The target is a bacterial Arc-like DNA binding domain-containing protein.

Target sequence: MENSNTLMNRVTIRVPFSILEIIDRILSHRLGDGEANATRSSIALELLKLGARIEKKKLDNIETGGNPFDNRLEEQLSFIANSIIRTSLQVERFSSVFFELNKVSPDLFNRIVGEVKLSEKEKMLLKRLFIDTD

Starting minibinder sequence: DLEEIFITFIRFMKNLGDPDPEVKEKTHKDLIKAKKALKKSPNFHSEQWQIVLEALEFAIETIEEFMRILN

Modelled complex:
């Protein structure tokens, strides 16, 4: 009893073989990197701590309705991807209005290329908008 | 004029991917200036100008969020 001063905080679980395979893969990689004191138990504890941290953040989000900005990488990537799609829609709507009014100066394309400093790929994409008005 | 506003919008599209935060800040200021110029147009109440306003408001919201995320 005295040599186990944290018995009240012990949890015994059965680890499925699929999870053990993941742990062993991590262990093999860590030992190969020179972490000689890595064990199944230390890696399992690291994964448990990580999972608990993730679940705590999810729980906090439900209760508060908000997150620290730096804890939502997946949401940030989704926002960026959606922003790219919406930007494409907006440029088409804006250019449609612009060319519908038939007031495009002859040098506008060259002004954009020079003033914005478009790459060759960007220049070709922009040129498609101007070709459609011919 | 719409040409200057359109150039500003294309610049926003290119600058959105620029890692320099000062580029995004300048882009934000230019978009706000373009929005103010649009509202001063005598044609501002037309449906065409409202489409342009929506594009500018989208761009402003987008650059503001990118600056918040990437600050």
């Amino acid at each position: 009893m005295e040599n186990s001063n944290t018995l009240m905080n012990r949890v015994t679980i059965r680890v499925p073989f699929s999870i053990l395979e993941i742990i062993d893969r991590i262990l093999s990689h860590r030992l190969g990197d020179g972490e000689a004191n890595a064990t199944r138990s230390s890696i399992a504890l690291e994964l448990l701590k990580l999972g608990a941290r993730i679940e705590k953040k999810k729980l906090d989000n439900i209760e508060t309705g908000g997150n620290p900005f730096d804890n939502r990488l997946e949401e940030q990537l989704s926002f960026i991807a959606n922003s790219i799609i919406r930007t494409s829609l907006q440029v088409e709507r804006f250019s449609s209005v612009f060319f519908e009014l038939n007031k495009v100066s002859p040098d506008l394309f060259n002004r954009i290329v020079g003033e914005v400093k478009l790459s060759e790929k960007e220049k070709m994409l922009l040129k498609r908008l101007f070709i459609d008005t011919d | 004029d719409l040409e200057e506003i359109f150039i500003t919008f294309i610049r926003f599209m290119k600058n959105l991917g620029d890692p320099d935060p000062e580029v995004k800040e300048k882009t934000h200021k230019d978009l706000i200036k373009a929005k103010k110029a649009l509202k001063k147009s005598p044609n501002f109440h037309s449906e065409q100008w409202q489409i342009v306003l929506e594009a500018l408001e989208f761009a402003i919201e987008t650059i503001e969020e990118f600056m918040r995320i990437l600050n």

All structures and binding outcomes described here come from computational prediction, not from measurement.

## Trial 1: Arginine to lysine

The binder mutation R11->K leaves computed binding about level with the starting design, which remains the reference, the best design so far. On the binder's first helix, R11 forms a salt bridge with target E115 and lies against V116. Lysine touches both but loses the bridge, suggesting that this ion pair contributes little.

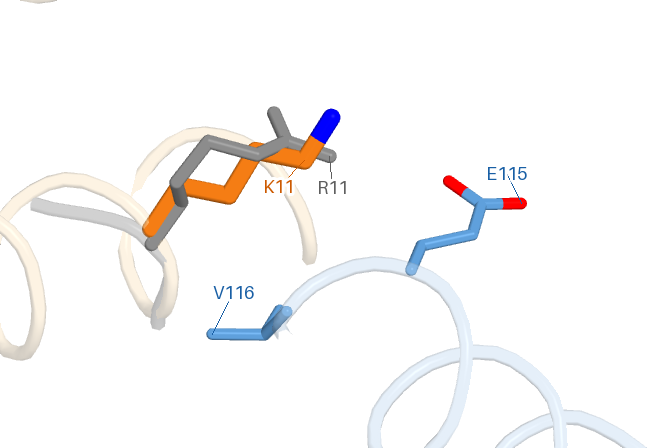
R11->K beside target E115 and V116, with the old side chain gray, the new one orange and target residues blue. Throughout, dashed lines are the polar contacts of just the one model drawn; the text counts only contacts that most of the models share.

## Trial 2: A charge at position 9

F9->K comes out far behind in the prediction. In the reference, this first-helix ring rests against target Q90, V91 and F94. The variant yields no reliable bound structure, so its contacts are unknown, but burying a charge against valine and phenylalanine is probably costly.

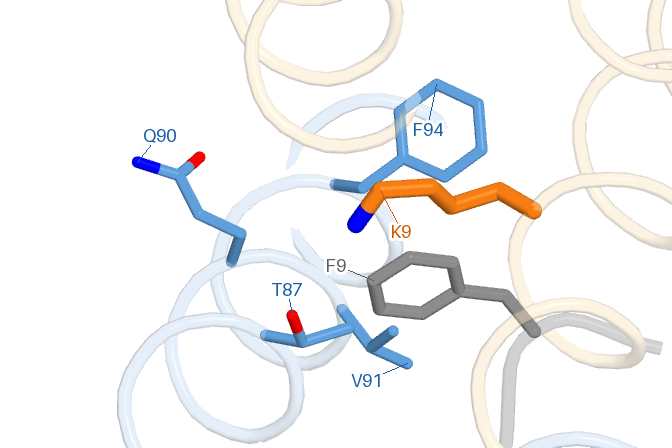
F9->K with target T87, Q90, V91 and F94.

## Trial 3: Trimming position 13

M13->A outperforms the reference in silico and is carried forward. Methionine extends from the first helix onto target T87 and V91, which alanine only grazes, and binder F6 now also meets target F98. The smaller residue may let the helix settle more comfortably against the target.

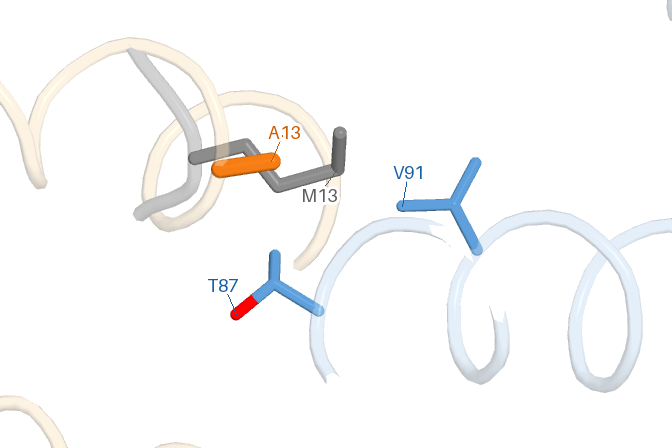
M13->A with target T87 and V91.

## Trial 4: An amide at position 58

Computed binding goes down with F58->N. On the binder's third helix, F58 spans target R86, T87 and Q90, whereas asparagine reaches only R86. A new hydrogen bond from binder T62 to target R86 apparently cannot make up for the ring's broad surface.

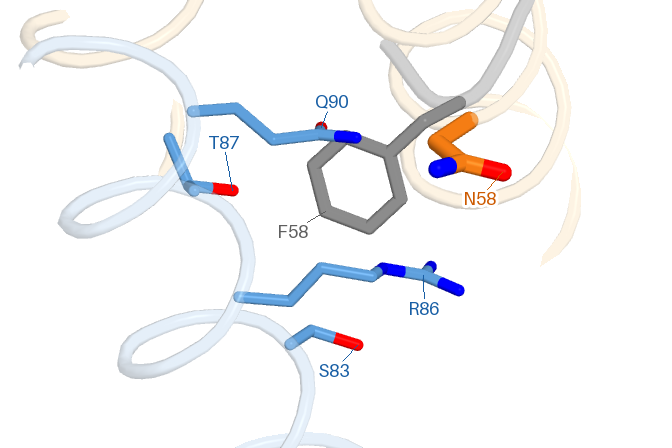
F58->N with target S83, R86, T87 and Q90.

## Trial 5: Arginine at position 58

F58->R underperforms by a wide margin in silico. Despite its length, arginine only brushes target R86 and Q90, so size alone seems no substitute for the ring. Bringing a positive charge near R86 may add a further penalty.

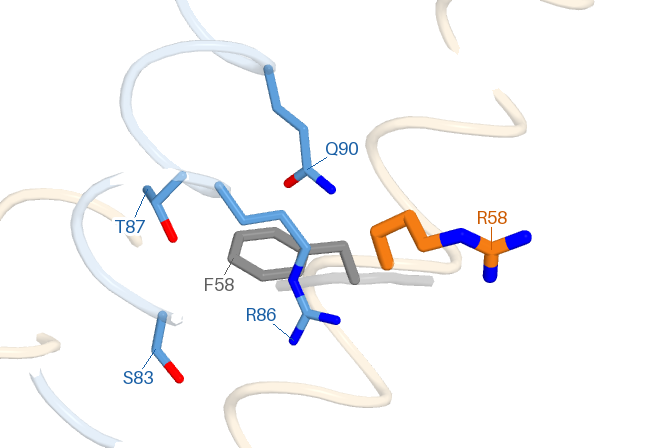
F58->R with target S83, R86, T87 and Q90.

## Trial 6: Lysine at position 7

I7->K makes no appreciable difference to the prediction and is not kept. This first-helix isoleucine touches target L108, R111 and I112. Lysine retains I112, reaches V116 and forms a salt bridge with E115. Meanwhile, binder E3 loses its hydrogen bonds to target S105, and binder E4 its bridge to target R111, so gains and losses may cancel.

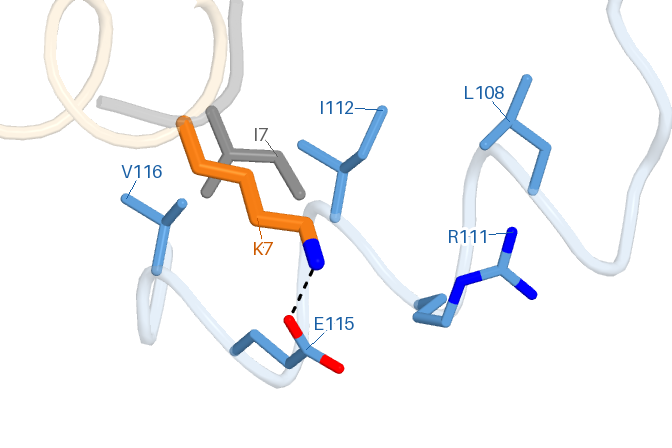
I7->K with target L108, R111, I112, E115 and V116.

## Trial 7: Alanine at position 66

With F66->A, computed binding holds steady and the reference stays. Near the end of the third helix, the ring covers target F79, I80 and S83, while alanine keeps only F79. Those extra contacts appear dispensable, or are offset by changes such as a new hydrogen bond between the backbone of binder I69 and target Q76.

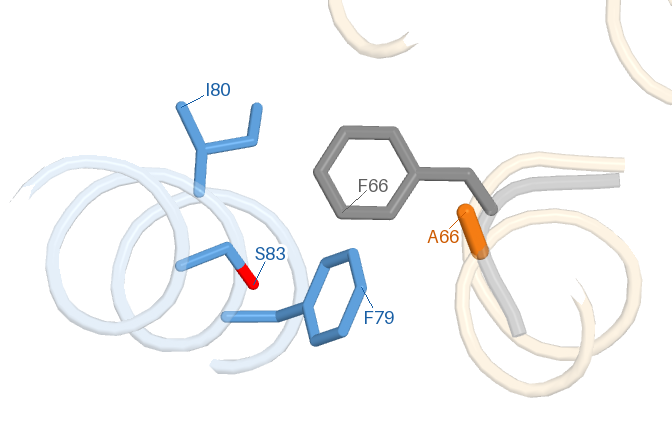
F66->A with target F79, I80 and S83.

## Trial 8: Positions 5, 14 and 52

I5->F/K14->S/V52->E is expected to hurt severely. In the reference, binder I5 and V52 approach target F94 from different helices, and binder K14 pairs with target E122. The variant cannot be placed on the target with confidence. Crowding at F94, an acid beside that ring and loss of the salt bridge are all plausible causes, which this trial cannot separate.

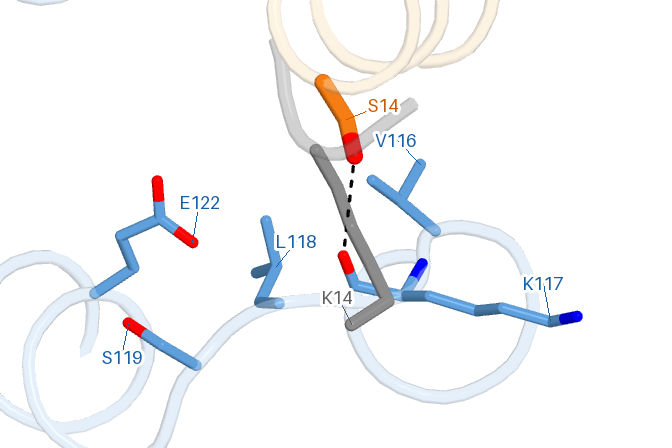
K14->S with target V116, K117, L118, S119 and E122.

## Trial 9: A hydroxyl at position 6

F6->Y comes out ahead in the prediction and becomes the reference. This first-helix ring keeps its place among target F94, S95, F98 and I112, and now also hydrogen-bonds to S95. Tyrosine probably suits the pocket because it satisfies a polar group among otherwise nonpolar neighbors without sacrificing aromatic packing.

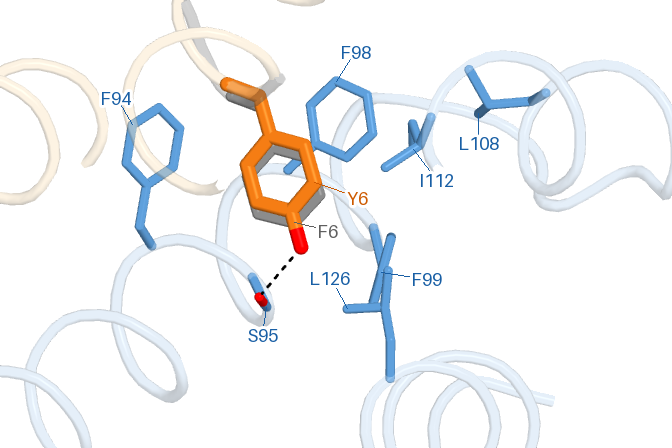
F6->Y with target F94, S95, F98, F99 and I112.

## Trial 10: Positions 10, 17 and 66

Computed binding goes up with I10->L/G17->Y/F66->A, and all three mutations enter the reference. Binder G17, in a loop, has no lasting contact, but tyrosine there lies against target I80 and I84 and hydrogen-bonds to S83 and the I84 backbone. Binder L10 keeps target V116 while giving up V91, and binder A66 again touches only target F79.

Since F66->A was neutral on an earlier reference, the new loop contacts are an attractive explanation, but their effect is not isolated from the accompanying mutations.

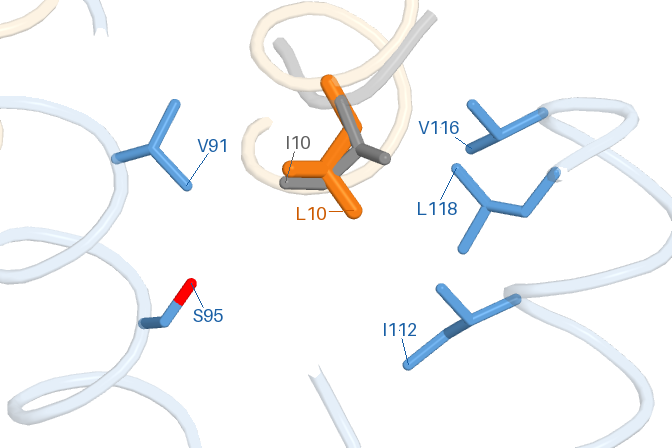
I10->L with target V91, S95, I112, V116 and L118.

## Trial 11: Positions 3, 12 and 66

E3->D/F12->Y/A66->L underperforms the new reference in silico. The shorter acid at binder position 3 loses the salt bridge to target R111. Binder Y12 gains a hydrogen bond to target T87, and leucine at 66 reaches only target F79, as alanine does. Binder Y17 also loses its hydrogen bonds to target S83 and I84. The polar losses may outweigh the gains, though no single mutation can be blamed.

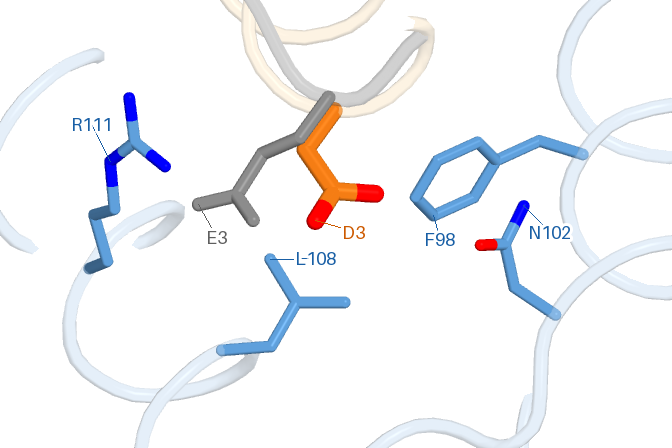
E3->D with target F98, N102, L108 and R111.

## Trial 12: Methionine at position 6

Y6->M is expected to hurt. Methionine still meets target F94, S95 and F98, but gives up F99, I112 and the hydrogen bond to S95. Together with the phenylalanine comparison, this suggests that the pocket prefers a ring that both fills it and offers a polar tip.

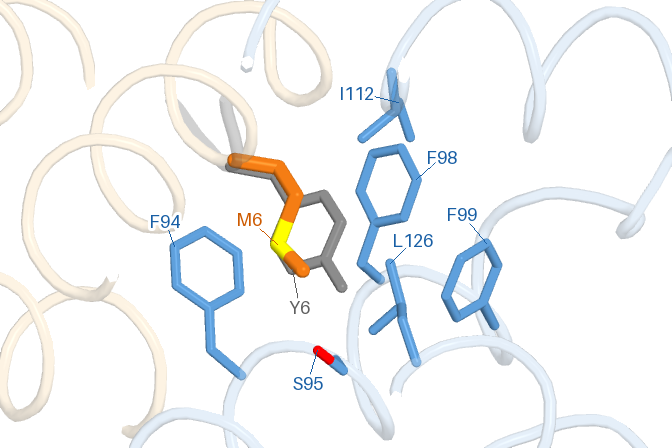
Y6->M with target F94, S95, F98, F99 and I112.

## Trial 13: Positions 5, 7 and 12

Computed binding goes down sharply with I5->L/I7->V/F12->E, all on the first helix. Leucine scarcely reaches target F94, valine keeps target E115 but loses V116, and glutamate lacks even the old ring's faint contact with target T87. Binder Y17 also shifts away from target I80. Thinner nonpolar packing along the helix may be responsible, although each mutation's share is unknown.

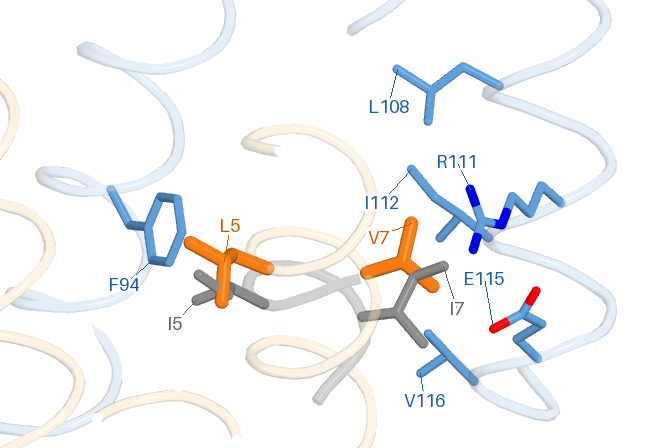
I7->V and I5->L with target F94, I112, E115 and V116.

## Trial 14: Tyrosine at position 58

F58->Y roughly ties with the reference in the prediction, so phenylalanine stays. Tyrosine preserves the contacts with target R86, T87 and Q90 and adds hydrogen bonds to T87 and the backbone at S83 and T87. These may only repay the cost of taking the hydroxyl out of water. Across the residues tried here, the aromatic ring seems to be what matters.

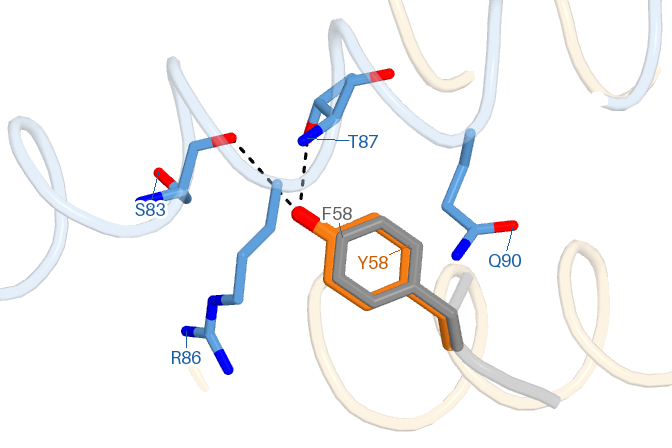
F58->Y with target S83, R86, T87 and Q90.

## Trial 15: Positions 9, 11 and 55

F9->W/R11->M/A55->V comes out behind in the prediction. Tryptophan keeps the old ring's partners, target Q90, V91 and F94. Methionine stays against target V116 but loses arginine's salt bridge and hydrogen bond to E115, while valine on the third helix keeps target F94 and loses Q90. Added bulk around F94 or the lost polar contacts could each contribute.

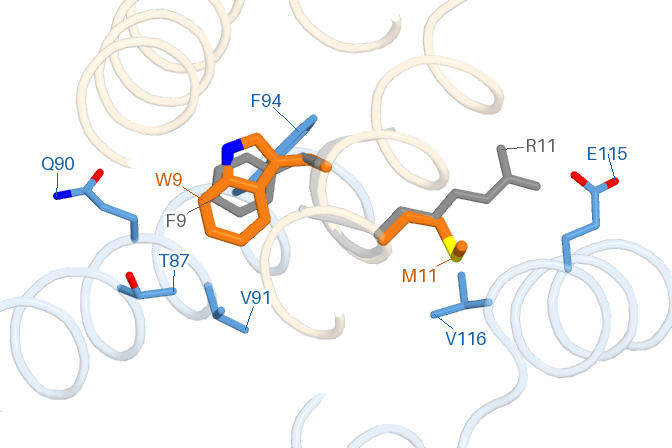
F9->W and R11->M with target Q90, V91, F94, E115 and V116.

## Trial 16: Position 11 in a new background

R11->K, applied to the current reference, leaves computed binding essentially unchanged and is not adopted. Lysine retains target V116 but drops the salt bridge to E115 and the hydrogen bond to its backbone. This suggests that losing those bonds does not by itself explain the previous trial, although lysine, unlike methionine, preserves the charge.

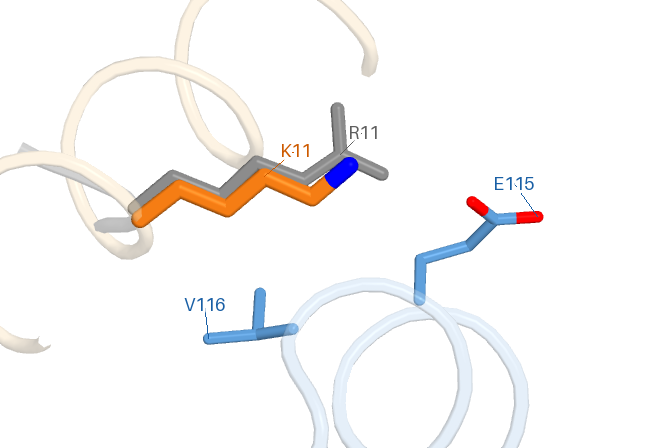
R11->K with target E115 and V116.

## The resulting design

The best design overall is that of trial 10, which carries F6->Y/I10->L/M13->A/G17->Y/F66->A and comes out far ahead of the start in the prediction.

Final sequence: DLEEIYITFLRFAKNLYDPDPEVKEKTHKDLIKAKKALKKSPNFHSEQWQIVLEALEFAIETIEEAMRILN

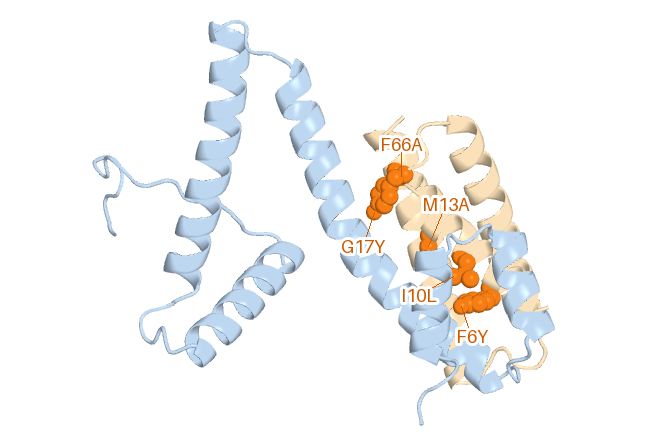
The final complex, with the target pale blue, the binder pale orange and side chains that differ from the start as orange spheres.

## What this target asks of a binder

The predictions favor aromatic side chains along the target's helical surface: tyrosine at binder position 6 to pair with target S95, phenylalanine at 9 against target V91 and F94, and either ring at 58 across target R86, T87 and Q90. They prefer alanine to methionine at 13. Tyrosine at 17 and leucine at 10 are supported only as part of a combination.

The best modelled binder also keeps I5, V52 and A55 against target F94, with binder E3 and K14 paired to target R111 and E122, though these positions were varied only in groups. There is more freedom at binder positions 7 and 11, which tolerate lysine, and at 66, where alanine suffices.

The predictions argue against lysine at 9 and against removing the rings at 6 or 58. Less certainly, they disfavor acids at 12 or 52 and extra bulk around target F94. An added hydrogen bond is not always expected to help: the same hydroxyl raises computed binding at position 6 and leaves it level at 58.